# Mutational analysis of a minibinder against a Catenibacterium HD domain-containing protein

The binder covered a mostly helical surface of the target, an HD domain-containing protein from Catenibacterium. There, an N-terminal segment, a short central stretch and the C-terminal helix brought leucine and phenylalanine side chains together with numerous acidic residues.

Target sequence: MLLMNLFSGHRIDPLHINEDEIYLEDIAHALSLICRGNGHIKYFYSVAQHSLNCAKEAQSRGYSKHVVLSCLFHDASEAYMSDLITPIKKQMKEYQIIEDQLLETIFQAFHIKLKSDEKTIWKEMDHLLLEAELKEMMPLEENRASVTLMSTPDLKEYYYRDIEEEFKVYALQLLEDL

Starting binder, 69 residues: MLSRRELREFFRRFARRVFRRVVRRSGGDSDEDFSEASYRRFFRRYSSALEELFLRVLSSRGLLRRRRR

This is the structural model for those sequences.
């Protein structure tokens, strides 16, 4: 059994992660240090910042707390498995199965329960933010069509710890229904 | 301003208040949902976020005079 060290100081088996082994600080820390776009964007923009922007768009659209949390945590498996680009991931069925199982465990840990008509909303928010992000920060993509958003996403470069802190606080506030 | 002892006590009360709110918002209503064991699981999962939120509340109320790390 090979163990993975986490930022919290815990060691876990990444192939068999239990709900009780999922800590918000590990997710927030790791996602704030993973760059979007496989590093090909113009400046550092983290998975954590992307996740915040997706959640804030869902919140601006008036979706439920559960939908907003699903947007915030939709990439949280990457804190344990890294970010793998879609064309490569599609060739790796076992990776996808493990990722899906881990994401389900993460949703359970954070009490995220989506109704049947809500299960695809985070994918829609992800797509909208991806288009806005490509237009803003991918080289030579300035002429992409604009997307209509209800929020104003924060697409600037920040110190990773500021985004890490915002992710943690926002998650807890959503759980509190602030 | 507040002593370290007073801050620890305020943080402890704050963390337990947040815990009770989260349990209720998640639909919890049983003695087990509010048990000490449940609180310890909650605290382990969220302790870093609780500290950050607590510091923001103190700062917004002018209870922190100097920056701490």
């Amino acid at each position: 059994m090979l163990l993975m060290n986490l930022f919290s100081g815990h060691r876990i088996d990444p192939l068999h992660i239990n709900e009780d082994e999922i800590y918000l600080e590990d997710i927030a820390h790791a996602l704030s240090l993973i760059c979007r776009g496989n590093g090909h964007i113009k400046y550092f923009y983290s998975v954590a910042q992307h996740s915040l922007n997706c959640a804030k768009e869902a919140q601006s659209r008036g979706y439920s707390k559960h939908v907003v949390l699903s947007c915030l945590f939709h990439d949280a498996s990457e804190a344990y498995m890294s970010d793998l680009i879609t064309p490569i991931k599609k060739q790796m069925k076992e990776y996808q199965i493990i990722e899906d199982q881990l994401l389900e465990t993460i949703f359970q840990a954070f009490h995220i329960k989506l109704k049947s008509d809500e299960k695809t909303i985070w994918k829609e928010m992800d797509h909208l933010l991806l288009e806005a992000e490509l237009k803003e920060m991918m080289p030579l993509e300035e002429n992409r069509a604009s997307v209509t958003l209800m929020s104003t996403p924060d697409l600037k470069e920040y110190y990773y710890r500021d985004i890490e802190e915002e992710f943690k606080v926002y998650a807890l506030q959503l759980l509190e229904d602030l | 301003m507040l002593s370290r002892r007073e801050l620890r006590e305020f943080f402890r009360r704050f963390a337990r208040r947040v815990f009770r709110r989260v349990v209720r918002r998640s639909g919890g209503d049983s003695d087990e949902d509010f048990s000490e064991a449940s609180y310890r699981r909650f605290f382990r999962r969220y302790s870093s976020a609780l500290e950050e939120l607590f510091l923001r509340v103190l700062s917004s109320r002018g209870l922190l005079r100097r920056r701490r790390r």

Binder helix 1 lay against target H111, L172, L175 and E176. Helix 2 contacted the target around L24 and F110 and along the C-terminal helix from E165 to L175. All structures and binding effects described here were computed, and none is an experimental finding. Each variant was made from the parent sequence, meaning the best design at that point, and all mutations were in the binder.

## 1. R45M+S47H+R56H

With R45M+S47H+R56H introduced, predicted affinity fell sharply. Binder R45 had hydrogen-bonded to the backbone of target E19, I22 and A109, which a methionine side chain cannot do. Binder R56 had rested on target V169, while S47 had no steady partner. The variant could not be placed reliably, and the three effects were not separable.

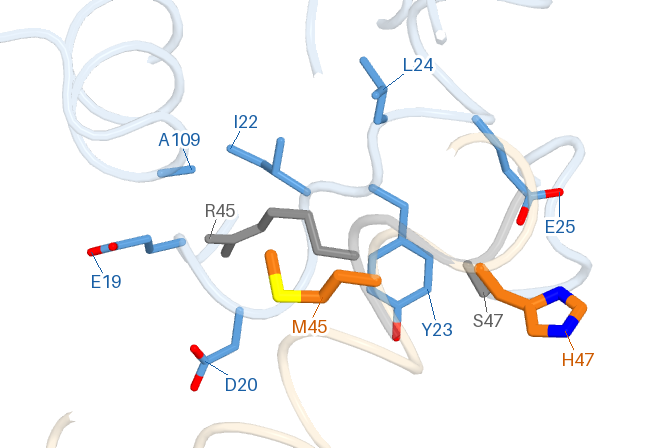
R45M and S47H overlaid on the parent pose near target E19, I22 and A109, with old side chains gray, new ones orange and target residues blue. Each close-up shows one of several predicted models, with close polar atoms joined by dashes; only those that persist from model to model count as bonds in the text.

## 2. E52R

Carrying E52R, the binder was predicted to bind far more weakly than the parent sequence. Binder E52 had touched target V169 and sat near the like-charged E165. Arginine lost the V169 contact but formed a salt bridge with E165, as did binder R56. These apparently favorable charge pairs did not explain the result.

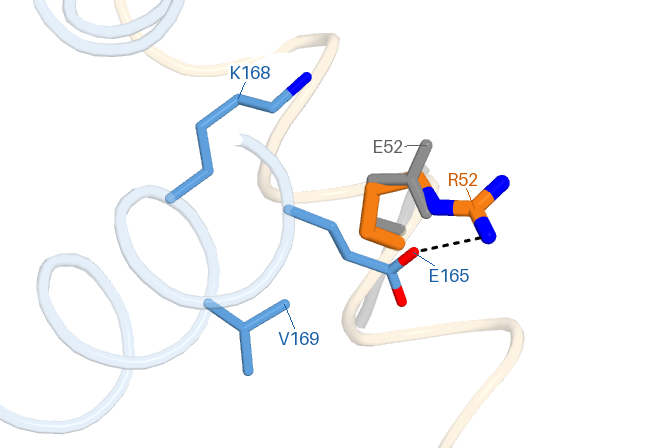
E52R beside target E165, K168 and V169.

## 3. R25N+D29S+Y46F

When R25N+D29S+Y46F was made, modelled binding dropped steeply, and no dependable bound structure emerged. Binder R25 had only grazed the target, and loop residue D29 had no lasting contact. Binder Y46 had nestled among target L24, F110, L172 and L175, making Y46F the likeliest cause, although this variant did not isolate it.

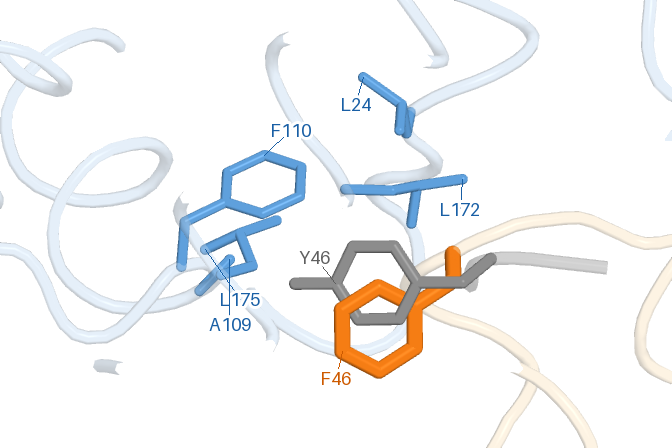
Y46F among target L24, F110, L172 and L175.

## 4. S26A

The result for S26A was an improvement in predicted binding. In helix 1, alanine kept serine's contact with target H111, and a backbone hydrogen bond to target K113 appeared. Alanine favors helices more than serine does and may have steadied this end of the helix without adding bulk. S26A was carried forward.

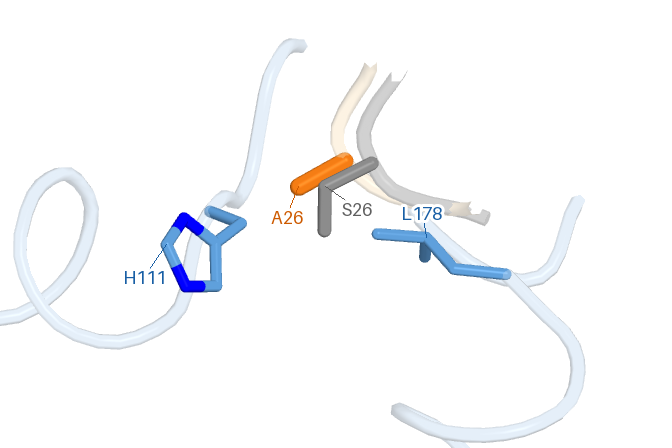
S26A near target H111 and L178.

## 5. R25A

R25A left predicted affinity about where it was. In the new parent sequence, binder R25 hydrogen-bonded to the backbone of target E176 and lay against D177 and L178. Alanine kept only the L178 contact, and the bond from binder A26 to target K113 also disappeared. Neither hydrogen bond therefore seemed essential. The mutation was not retained.

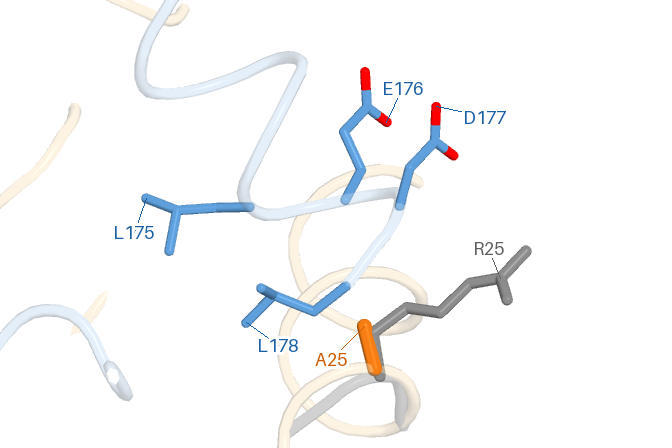
R25A beside target E176, D177 and L178.

## 6. Y46F

With Y46F introduced alone, computed affinity fell heavily. Phenylalanine preserved the ring that had contacted target L24, F110, L172 and L175, yet the binder no longer had a well-defined position. The tyrosine hydroxyl apparently mattered, though the contacts revealed no hydrogen-bond partner to explain why.

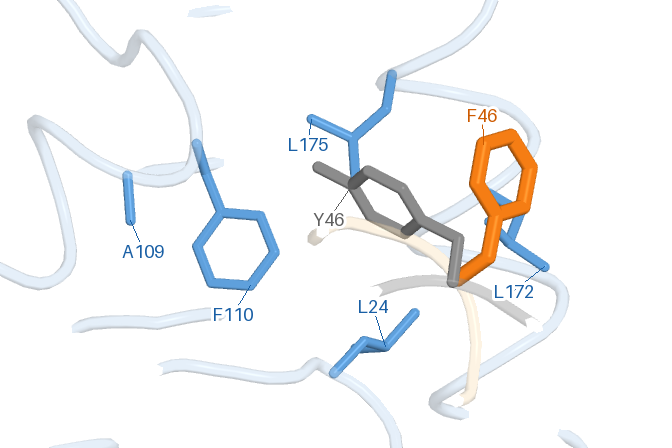
Y46F with target L24, A109, F110, L172 and L175.

## 7. Y46F+E52A+L55R

Carrying Y46F+E52A+L55R, the design was expected to be a much weaker binder than the parent sequence. E52A removed an acidic group near target E165, and L55R altered a helix 2 position with no regular target contact. The binding mode became uncertain, and Y46F alone could have accounted for the loss.

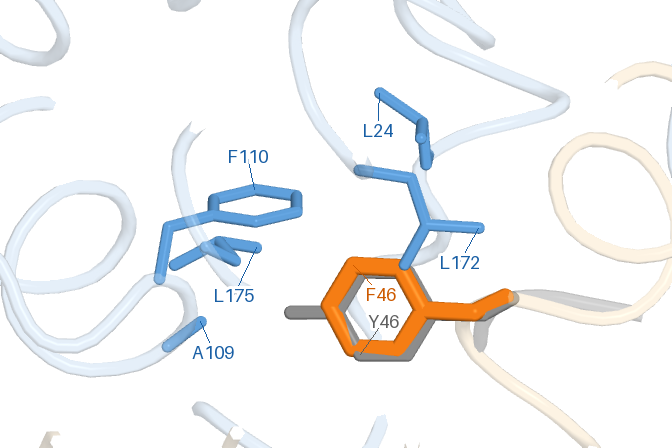
Y46F facing target L24, F110 and L172.

## 8. L50A

When L50A was made, predicted binding went down sharply. Binder L50 had pressed against target L172, which binder V18, Y46, A49 and L53 also contacted. Shortening it to alanine probably left a gap in this hydrophobic cluster, although no reliable complex was available to confirm that.

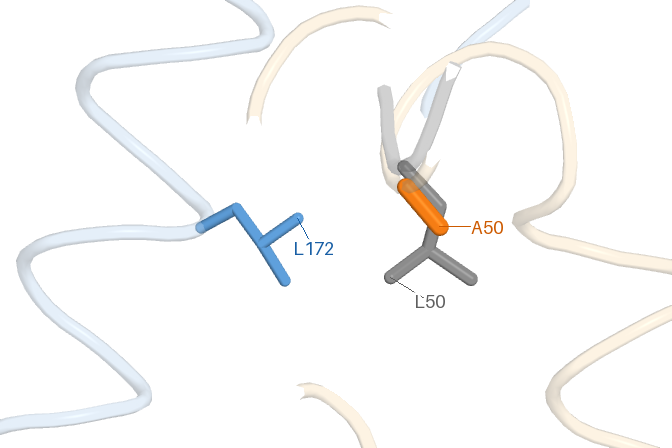
L50A overlaid on the parent pose beside target L172.

## 9. A26E+L50D+R56N

For A26E+L50D+R56N, modelled binding deteriorated severely, leaving the placement unresolved. Binder A26 had touched target H111, and binder R56 had formed a salt bridge with target E166 that asparagine could not reproduce. L50D would have put a charge against hydrophobic target L172, a plausible penalty given L50A, but no mutation could be singled out.

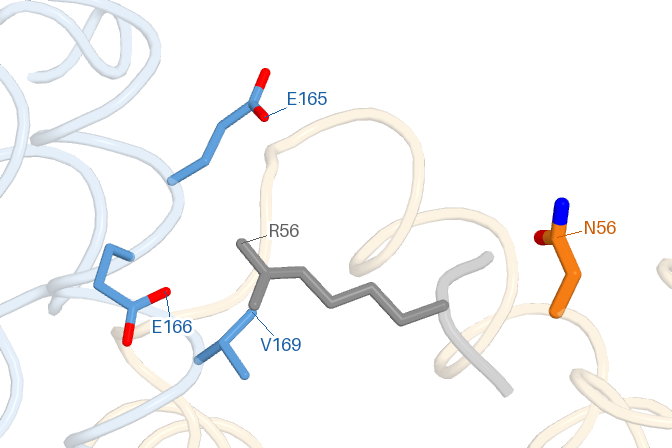
R56N overlaid on the parent pose near target E165, E166 and V169.

## 10. R45F

R45F greatly weakened predicted affinity, and no convincing bound arrangement remained. Binder R45 had lain against target A109 and F110 while hydrogen-bonding to the backbone of E19, I22 and A109. Phenylalanine offered bulk but no side-chain donors, suggesting that this site depended on arginine's polar network, which linked two separate target segments.

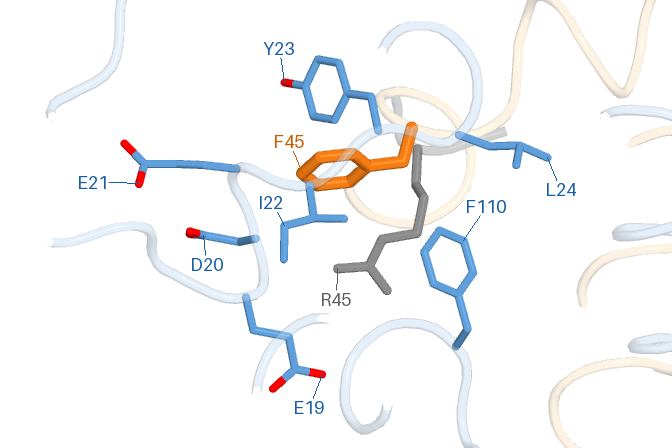
R45F overlaid on the parent pose near target E19, I22, L24 and F110.

## 11. Y46N

With Y46N introduced, predicted affinity fell steeply, and the binder's orientation was left in doubt. The short, polar asparagine presumably could not fill the space that tyrosine had occupied among target L24, F110, L172 and L175. Taken with Y46F, this suggested that neither a ring nor a polar group sufficed alone.

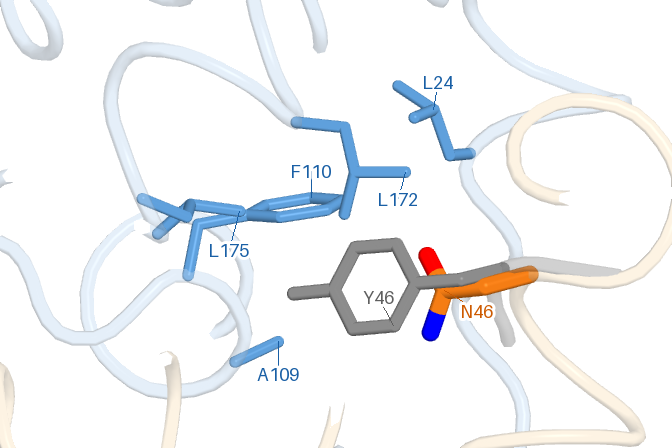
Y46N overlaid on the parent pose among target L24, F110, L172 and L175.

## 12. R44N+S48A+E52D

Carrying R44N+S48A+E52D, the binder was computed to be far weaker than the parent sequence. N44 only brushed target Y23, where arginine had made steady contact. A48 stayed against target E25 but lost serine's hydrogen bond to target K168, while binder D52 gained a salt bridge to that lysine. The losses may have outweighed this gain, but their shares were unknown.

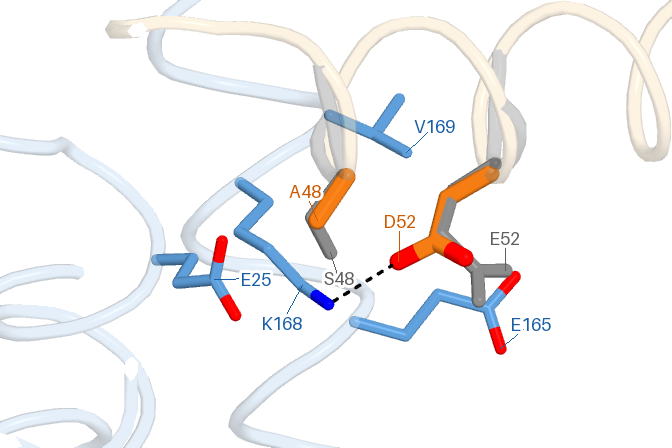
E52D and S48A beside target E25, E165, K168 and V169.

## 13. A26Y+R45V+S48W

When A26Y+R45V+S48W was made, expected binding dropped drastically, with no trustworthy placement. Valine could not supply the side-chain hydrogen bonds of binder R45. The other mutations put large aromatic groups where small residues had met target H111 and E25, so crowding may also have contributed.

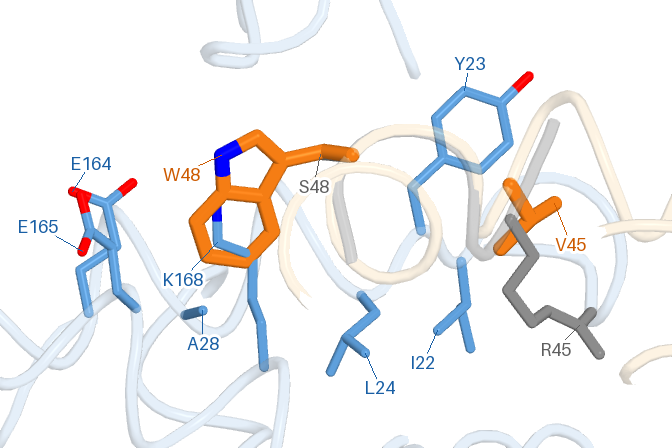
R45V and S48W overlaid on the parent pose near target I22, Y23, L24 and K168.

## 14. S48T

For S48T, predicted binding held roughly steady. Threonine retained a hydroxyl, the hydrogen bond to target K168 and the contact with target E25. Binder E52 gained a salt bridge to K168, while binder A49 lost contact with target L172. The extra methyl group appeared tolerable, but the parent sequence kept serine.

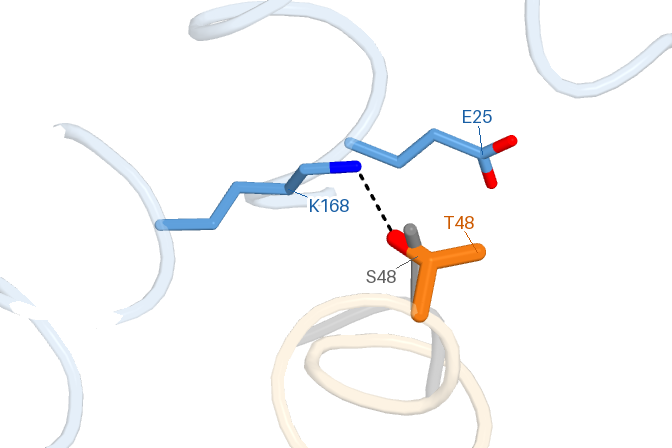
S48T beside target E25 and K168.

## 15. R25N+A26S+S48D

R25N+A26S+S48D greatly reduced modelled affinity. Binder N25 lost contact with target D177, and A26S undid the earlier beneficial mutation, though its contacts persisted. Binder D48 formed a salt bridge with target K168 but approached the like-charged target E25, possibly at a cost. Elsewhere, binder R44, A49 and R56 lost their respective contacts with target Y23, L172 and E166.

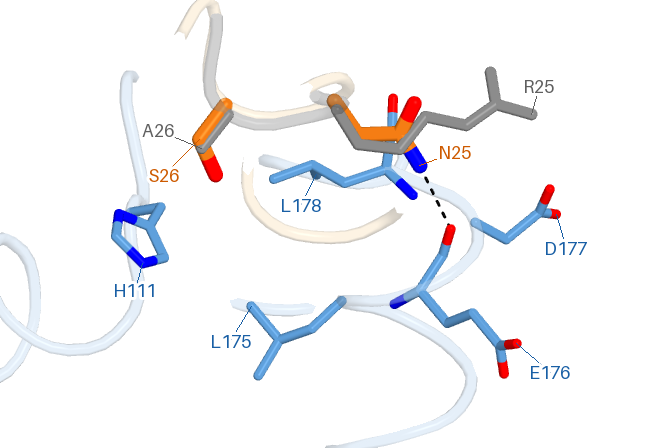
R25N and A26S near target H111, E176, D177 and L178.

## 16. R25A+Y46F+E52A

With R25A+Y46F+E52A introduced, predicted affinity fell sharply, and the new contacts could not be assigned. R25A had been neutral alone, whereas E52A, beside target E165, had not been isolated. Removal of the binder Y46 hydroxyl at the hydrophobic patch was again a sufficient explanation.

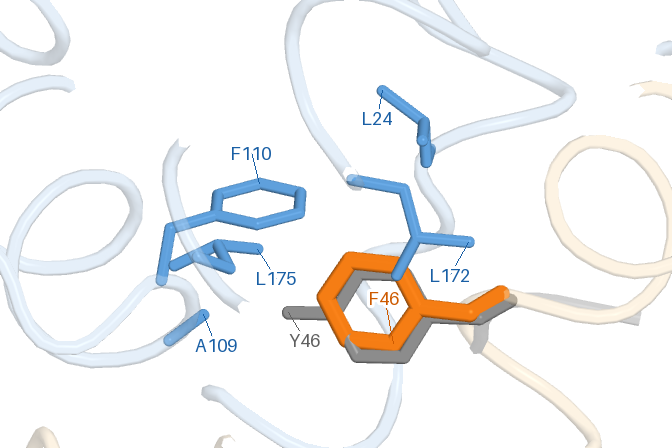
Y46F near target A109, F110, L172 and L175.

## 17. A26N

Carrying A26N, the binder was predicted to be much weaker than the parent sequence. Asparagine still touched target H111, but the backbone bond to target K113 was lost, as was the contact between binder R44 and target Y23. R25A had shed the K113 bond harmlessly, so asparagine's greater size, polarity or lower helix propensity seemed likelier causes.

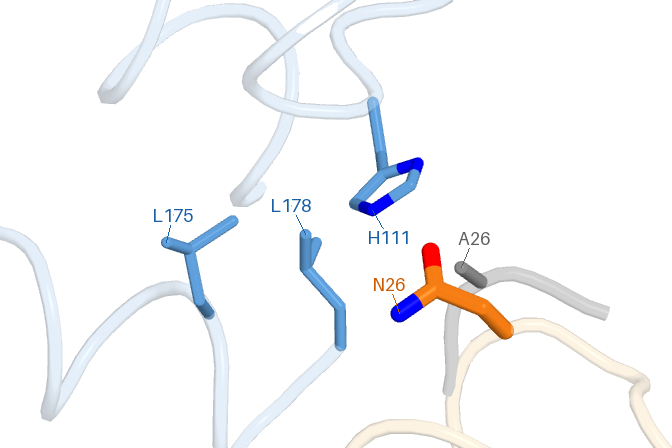
A26N beside target H111, L175 and L178.

## 18. V18S+R25A+F43Y

When V18S+R25A+F43Y was made, predicted binding went up. Binder S18 exchanged valine's packing against target L172 and E176 for a hydrogen bond to E176. Binder A25 again touched only target L178, and the bond from A26 to target K113 was lost. Binder position 43 had no steady target contact before or after. The new hydrogen bond may have helped, but an indirect effect of F43Y or of the combination could not be excluded. All three mutations were kept.

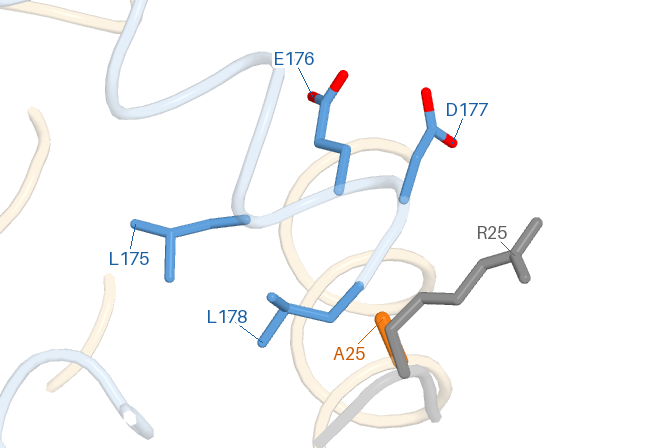
R25A with target L175, E176, D177 and L178.

## Final design and target preferences

The best design carried V18S+R25A+S26A+F43Y. It had a confidently modelled interface and was predicted to bind far better than the starting binder.

Final sequence: MLSRRELREFFRRFARRSFRRVVRAAGGDSDEDFSEASYRRFYRRYSSALEELFLRVLSSRGLLRRRRR

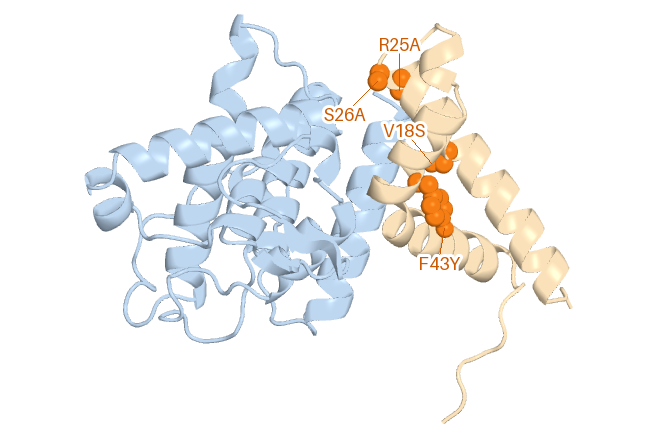
The final complex, with the target pale blue, the binder pale orange and the side chains of V18S, R25A, S26A and F43Y as orange spheres.

The predictions favored an interface carried by binder helix 2: arginine at 45 to donate hydrogen bonds to the target backbone, tyrosine at 46 against target L24, F110, L172 and L175, and a substantial hydrophobic side chain, leucine, at 50 against L172. Every replacement tried at these positions accompanied a large predicted loss, even the conservative Y46F. Binder position 48 accepted serine or threonine, small hydroxyl-bearing residues that reached target K168. At binder position 52, glutamate was preferred to arginine despite the neighboring target E165, so charge matching alone was a poor guide.

Helix 1 allowed more change. Alanine was favored at 26 and tolerated at 25, while serine at 18 was supported only in combination with R25A and F43Y. Overall, the predictions favored avoiding asparagine, and perhaps other larger residues, at 26, and keeping the donors of R45, the ring and hydroxyl of Y46, and the hydrophobic bulk of L50.